# Mutating a nanobody against a Leeia restriction endonuclease domain-containing protein

The target is a restriction endonuclease domain-containing protein from Leeia, possibly just one domain of it.

Target sequence: MRNPNTDILHVLERSDMIQFNGEYARPDFLYVPAEDEPSHPDDVVLEISVADDEVDFTLSELENAKPLGEGSYLLEDRGLLRCLSSAILH

Starting nanobody, numbered sequentially: EVQLVESGGGLVQPGGSLRLSCAASGVTFSDSRIGWFRQAPGKGREFVATHYDLRSVLRTNYADSVKGRFTISRDNAGNSVYLQMNSLRAEDTAVYYCLFRNLRRSLPFEQYDYWGQGTQVTVSS

The two are predicted to dock like this:
Amino acid sequence: MRNPNTDILHVLERSDMIQFNGEYARPDFLYVPAEDEPSHPDDVVLEISVADDEVDFTLSELENAKPLGEGSYLLEDRGLLRCLSSAILH
Amino acid sequence: EVQLVESGGGLVQPGGSLRLSCAASGVTFSDSRIGWFRQAPGKGREFVATHYDLRSVLRTNYADSVKGRFTISRDNAGNSVYLQMNSLRAEDTAVYYCLFRNLRRSLPFEQYDYWGQGTQVTVSS
């Protein structure tokens, strides 16, 4: 059973741009487990490119994200992730 | 273009075995999820088994209802995925679908689930 914060993964599926701690980033890799598929909290499920660096996020980190509204999420000990769409940005 | 073609379905008695095949073209198995779902009449599609390669971490997942009876595998030389189904039961009767998803995103977003046409498995005495 997914926790109430798994909607960040579904928001990410619809996003084509991310801000991570104020830096624009591209989602290079995203895995969203199926509803009835076993999940592994230590799996890397999101990879983004920020200033030529790769930054990885585990399933547990994203499941524990605190929604701040308007596609923004606070990741404990990681910072702020803002999920954006090119249609919204324009 | 991703294309998936399932085969190997048929009629089998309870306790019997079948091996399903999924011939996949246009796929790269790295950073991908491939596997099997099934749909019984009047129900939604149900997860059965997946194999995925996530940053070179290989994982295999099974639904509880099939664990210990079904085994997913892949052919390293050909783009094929298999589902070995043993100790079949009447409740395993369904159309079985192969699924592929590329987990590496590209811009614009083109990350889709690709499904085959399905292959019928019927378990009946």

All structures and binding effects here are computed predictions, not experimental findings.

## Round 1: Arg33 to Ala

Arg33, in the binder's CDR1, packs against target Tyr31 and forms a salt bridge with target Glu37. Predicted binding for the Ala variant is stronger than for the starting design, making it the running best.

Ala keeps the Tyr31 contact without the bridge. Binder Phe47 now reaches target Ala34, and binder Arg101 hydrogen-bonds to the target's Val32 backbone, although some polar contacts elsewhere disappear. Perhaps the smaller side chain lets the surfaces settle together.

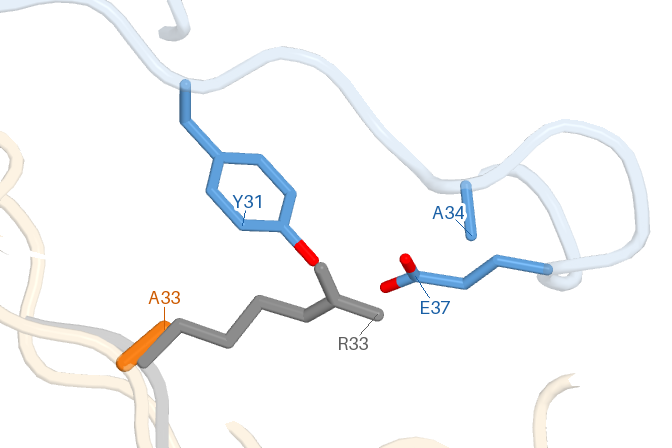
Arg33 to Ala beside target Tyr31, Ala34 and Glu37, with the old side chain gray, the new one orange and target residues blue. Throughout, dashed lines are the polar contacts of just the one model drawn; the discussion ignores those that don't recur across predictions.

## Round 2: Arg105 to Phe and Tyr112 to Arg

Both mutations lie in CDR3. Arg105 rests on target Pro27 and Phe29 and pairs backbones with target Asp28, while Tyr112 has no stable contact. Our calculations indicate that the pair strongly disfavors complex formation, so it is dropped.

No reliable binding mode emerges, and we cannot separate the two mutations' effects.

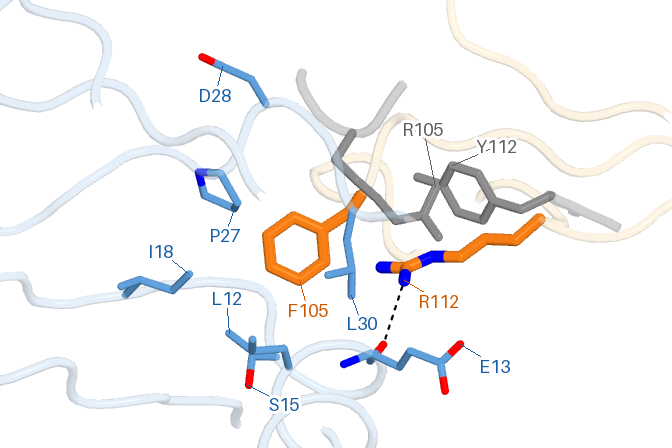
Arg105 to Phe and Tyr112 to Arg, with target residues including Leu12, Glu13, Pro27 and Leu30.

## Round 3: Arg59 to Ser

Arg59, in CDR2, lies against target His40 and Asp43 and forms a salt bridge with the latter. The call for Ser is that predicted binding is down, and Arg stays.

Ser only grazes Asp43, and the bridge from binder Arg101 to target Glu13 also goes. A short, neutral side chain probably lacks the reach and charge to engage the aspartate.

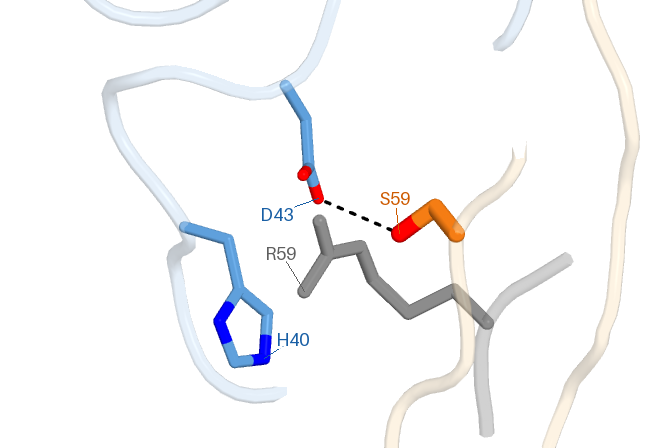
Arg59 to Ser near target His40 and Asp43.

## Round 4: Asp31 to Asn and Arg59 to Lys

Asp31, in CDR1, has no consistent partner, and Arg59 still contacts target His40 and Asp43. Introducing Asn and Lys increases predicted affinity, and both enter the running best.

Asn31 packs on target Phe29, while Lys59 keeps the Asp43 bridge but leaves His40. Binder Tyr52 switches its hydrogen bond from target Asp43 to the Val44 backbone. Removing a negative charge plausibly suits this acidic target, but either mutation could be responsible.

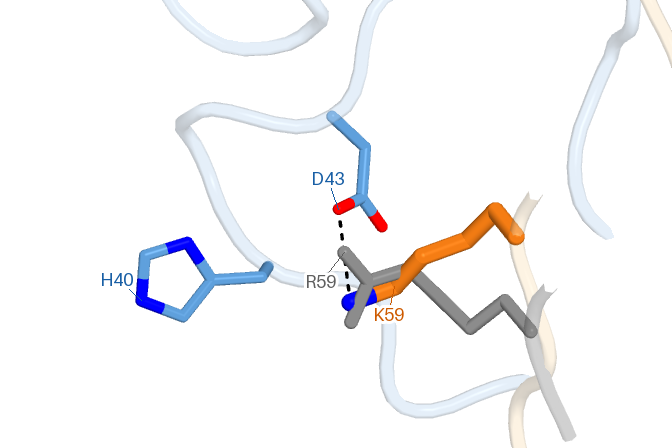
Arg59 to Lys near target His40 and Asp43.

## Round 5: Arg105 to Phe

Arg105 now touches target Pro27 and Leu30, still pairing backbones with Asp28. Modelled binding for the Phe variant seems far weaker than for the running best, which stands.

The complex cannot be placed with confidence. This mutation alone is therefore disruptive in the present background, though the contacts do not say why.

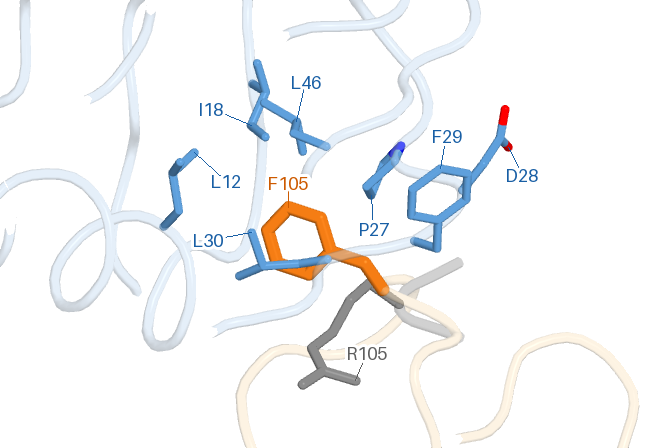
Arg105 to Phe among target residues including Leu12, Pro27, Phe29, Leu30 and Leu46.

## Round 6: Tyr52 to Ser

Tyr52, in CDR2, packs against target Tyr31 and hydrogen-bonds to the target's Val44 backbone. Our calculations indicate that Ser strongly disfavors binding, so Tyr is retained.

There is no dependable pose to inspect. Ser offers a hydroxyl, but presumably cannot replace the ring's packing surface or reach.

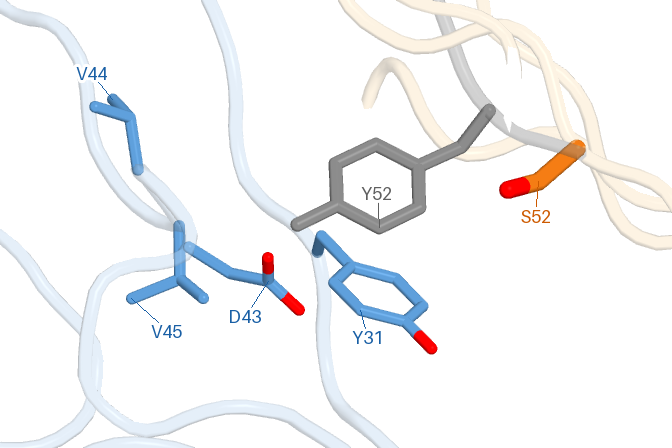
Tyr52 to Ser beside target Tyr31, Asp43, Val44 and Val45.

## Round 7: Tyr52 to Leu

The same tyrosine, with its contacts to target Tyr31 and Val44, now becomes aliphatic. The computed call is that binding is sharply down, and the running best is unchanged.

Again the model finds no convincing complex. With neither a small hydroxyl nor greasy bulk sufficing, the site likely needs tyrosine's flat ring, its long reach, or both.

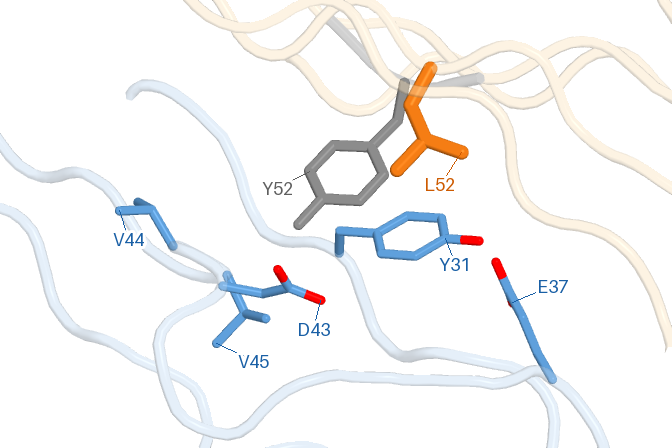
Tyr52 to Leu beside target Tyr31, Glu37, Asp43, Val44 and Val45.

## Round 8: Arg105 to Phe and Phe109 to Glu

Arg105 contacts target Pro27, Asp28 and Leu30, whereas Phe109, also in CDR3, has no lasting contact. Introducing both mutations greatly decreases predicted affinity, and neither is kept.

The pose is unresolved. Since Phe105 alone does the same, we learn only that Glu109 does not rescue it.

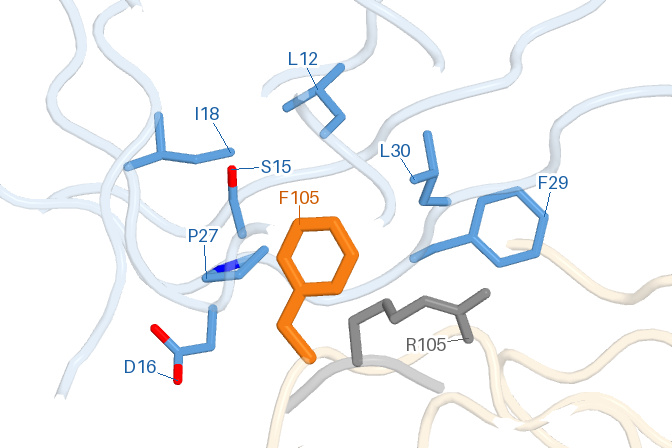
Arg105 to Phe near target residues including Leu12, Pro27, Phe29 and Leu30.

## Round 9: Val57 to Gly, Arg105 to Phe and Tyr112 to Arg

Val57, in CDR2, packs on target Val44. Arg105 contacts target Pro27, Asp28 and Leu30, and Tyr112 has no regular partner. Predicted binding for the triple variant is stronger than for the running best, which it replaces.

Phe105 nestles among target Leu12, Pro27, Asp28, Phe29, Leu30 and Leu46, a largely hydrophobic site suited to a ring. Arg112 hydrogen-bonds to the target's Glu13 backbone, and Gly57 makes no steady contact. Binder Arg55 trades its bridge to target Glu47 for one to Asp56, while binder Lys59 loses its bridge and Tyr52 its Val44 hydrogen bond.

Phe105 evidently depends on context. Glycine may free CDR2 to adjust so that the ring can seat, but round 2 also lacked Asn31 and Lys59, so Gly57 cannot take sole credit.

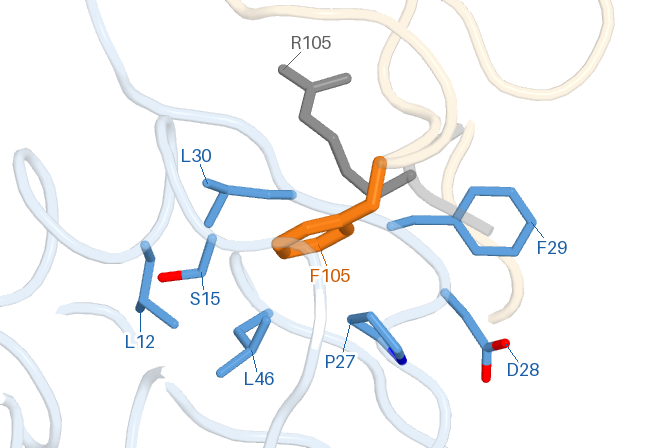
Arg105 to Phe with target Leu12, Ser15, Pro27, Asp28, Phe29, Leu30 and Leu46.

## Round 10: Leu54 to Glu and Ser56 to Ile

In CDR2, Leu54 lies on target Val44, Val45 and Glu47, and Ser56 hydrogen-bonds to that glutamate, partly through backbone. Our calculations indicate that these mutations strongly disfavor the complex, and they are discarded.

No trustworthy pose remains. Glu54 would put a carboxylate beside valines and another acid, while Ile56 removes a hydroxyl; either could be the cause.

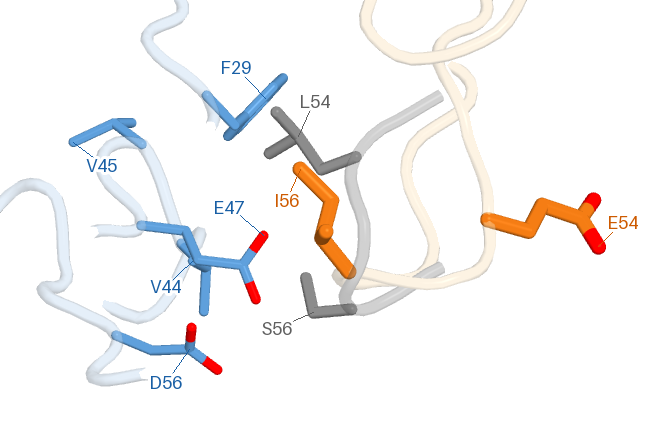
Leu54 to Glu and Ser56 to Ile near target Phe29, Val44, Val45, Glu47 and Asp56.

## Round 11: Leu103 to Met

Leu103, in CDR3, pairs backbones with target Leu30 and packs against Leu30 and Tyr31. The call for Met is that predicted binding is down, so Leu stays.

Met preserves these contacts and adds target Phe29, so the contacts do not explain the loss. Leucine's branched, less flexible shape may simply fit better.

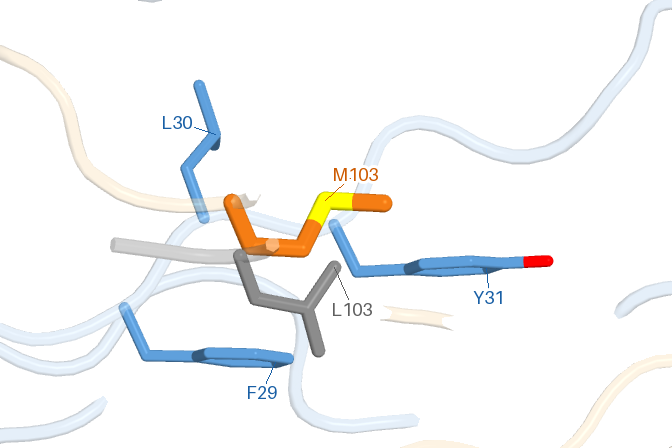
Leu103 to Met against target Phe29, Leu30 and Tyr31.

## Round 12: Leu103 to Glu

The same leucine, seated on target Leu30 and Tyr31, now becomes an acid. Introducing Glu decreases predicted affinity, and the running best stands.

Glu only brushes target Phe29 and Leu30, and the backbone pairing is gone. Binder Ser56 also loses its hydrogen bonds to target Glu47. A carboxylate is probably ill suited to this nonpolar surface.

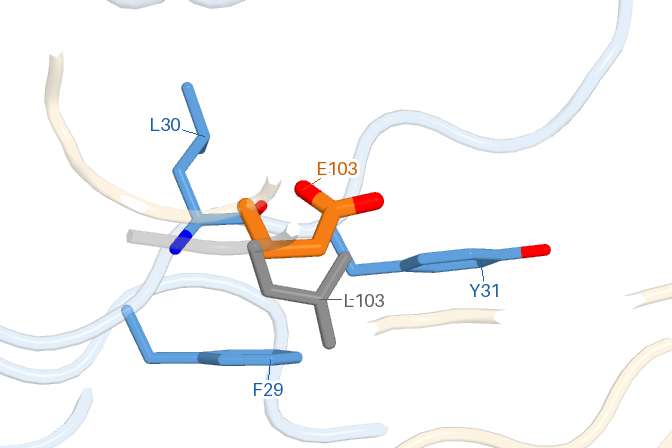
Leu103 to Glu beside target Phe29, Leu30 and Tyr31.

## Round 13: Phe105 to Glu

Phe105 occupies the site lined by target Leu12, Pro27 through Leu30, and Leu46. Modelled binding for the Glu variant seems much weaker than for the running best, so Phe is kept.

Glu finds no stable contact and the binder shifts, with its Ser56 letting go of target Glu47. The ring appears to anchor this arrangement, and burying an acid in its place would be costly.

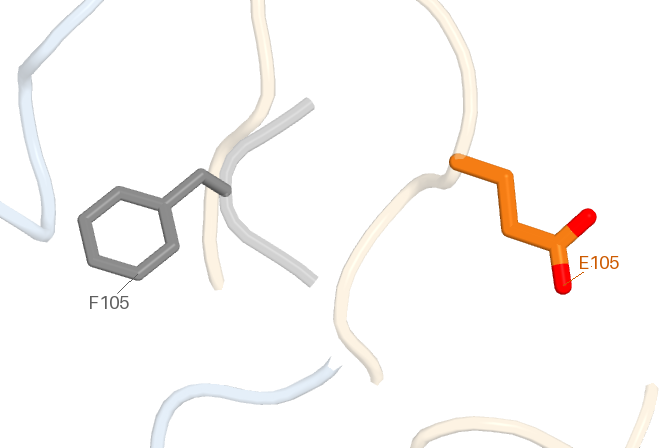
Phe105 to Glu, with the old binder laid onto the new pose and no target residue close enough to draw.

## Round 14: Leu107 to Val

Leu107, in CDR3, has no persistent contact with the target. Our calculations indicate that Val favors complex formation, and it joins the running best.

Val makes no steady contact either, so the interface offers no explanation. An effect on loop conformation is possible.

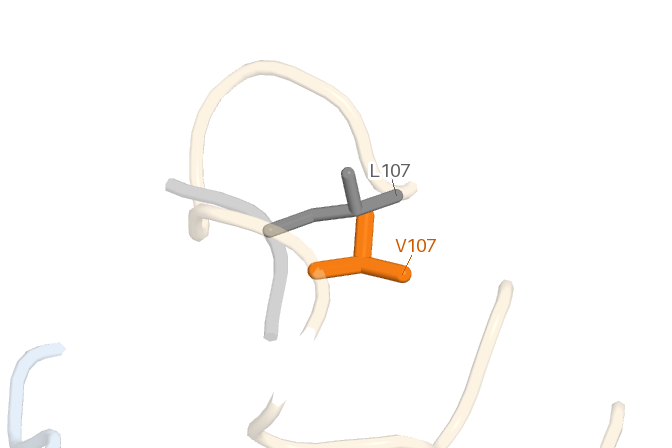
Leu107 to Val, with no target residue close enough to draw.

## Round 15: Arg55 to Lys

Arg55, in CDR2, forms salt bridges with target Asp28, Glu54 and Asp56, packs on Phe29, and hydrogen-bonds to Glu47 and the Ile48 backbone. The computed call for Lys is that binding is down, and Arg remains.

Lys holds Asp28, Glu54 and Glu47 but loses Asp56 and Ile48. Charge alone seems insufficient, as arginine's broad guanidinium group can serve more partners at once.

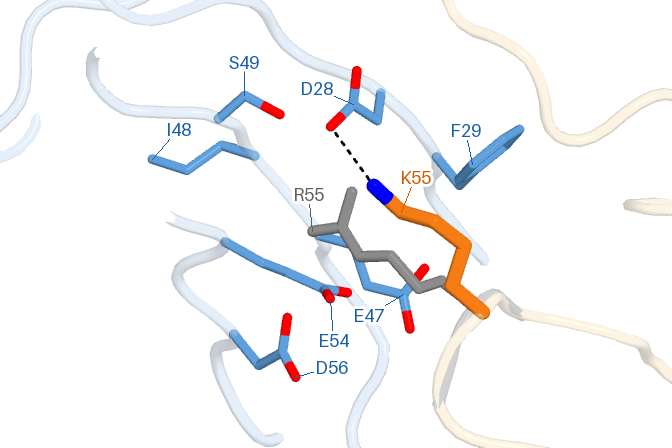
Arg55 to Lys among target residues including Asp28, Glu47, Ile48, Glu54 and Asp56.

## Round 16: Thr50 to Glu, Leu54 to Phe and Leu103 to Trp

Thr50, in CDR2, skims target Tyr31 and Glu37. Leu54 packs on target Phe29, Val44, Val45 and Glu47, and Leu103 on target Leu30 and Tyr31. Introducing the trio greatly decreases predicted affinity, and none is carried forward.

The model gives no credible pose. Glu50 could repel target Glu37, and the larger rings could crowd their sites, but we cannot apportion the effect.

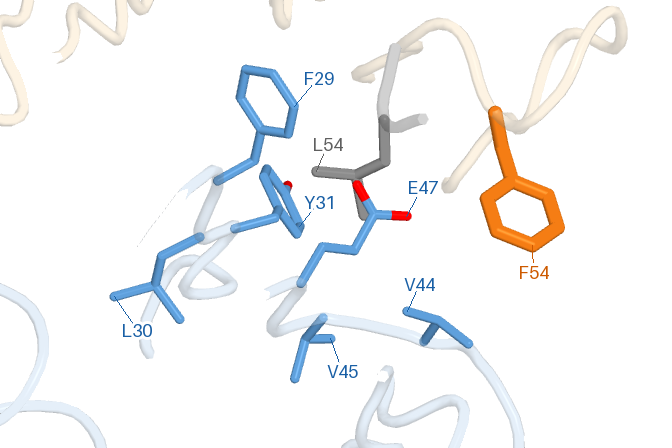
Leu54 to Phe, with the variant laid onto the earlier design's pose, near target residues including Phe29, Val44, Val45 and Glu47.

## Round 17: Arg112 to Ala

Arg112 hydrogen-bonds to the backbone of target Glu13. Predicted binding for the Ala variant is far weaker than for the running best, so Arg is retained.

Ala has no stable contact. Binder Leu103 also stops packing on target Leu30, and binder Asn61 loses its hydrogen bond to target His40. Arg112 may steady CDR3 while adding useful positive charge.

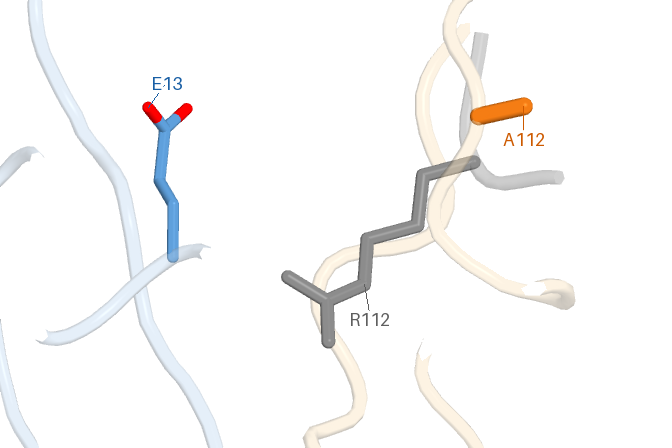
Arg112 to Ala near target Glu13.

## What this target wants from a binder

The best design overall comes from round 14 and carries Asn31, Ala33, Gly57, Lys59, Phe105, Val107 and Arg112. Its interface is confidently modelled, and its predicted binding is far stronger than the starting nanobody's.

Final sequence: EVQLVESGGGLVQPGGSLRLSCAASGVTFSNSAIGWFRQAPGKGREFVATHYDLRSGLKTNYADSVKGRFTISRDNAGNSVYLQMNSLRAEDTAVYYCLFRNLRFSVPFEQRDYWGQGTQVTVSS

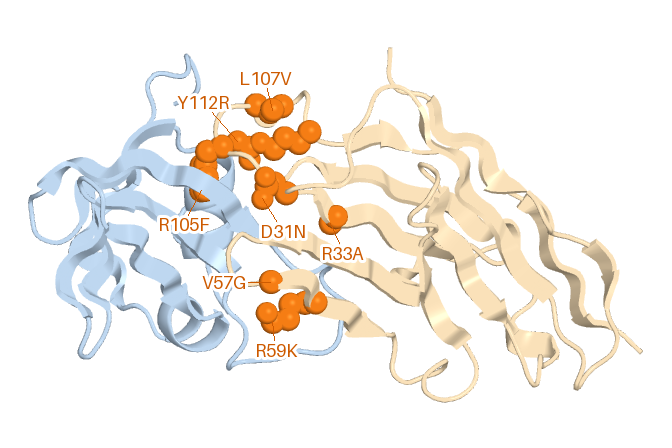
The final complex, with the target pale blue, the binder pale orange and side chains that differ from the start as orange spheres.

The predictions favor nonpolar packing along the target's Pro27 to Tyr31 stretch. Binder Leu103 and Phe105 cover it and pair backbones with target Leu30 and Asp28, though Phe105 is favorable only once Gly57 and Arg112 accompany it. Target Tyr31 is best met by tyrosine at binder position 52 and a small residue at 33. Binder Leu54 and Ser56, never changed singly, hold the target's Val44 to Glu47 segment.

Around this core, the predictions favor long, basic binder side chains: Arg55 for target Asp28, Glu54 and Asp56, Arg112 for the Glu13 backbone, and Lys or Arg at 59 beside Asp43. They argue against acids at binder positions 103 and 105, Met at 103, Ser or Leu at 52, Lys at 55, and trimming 59 or 112 to a short, neutral residue.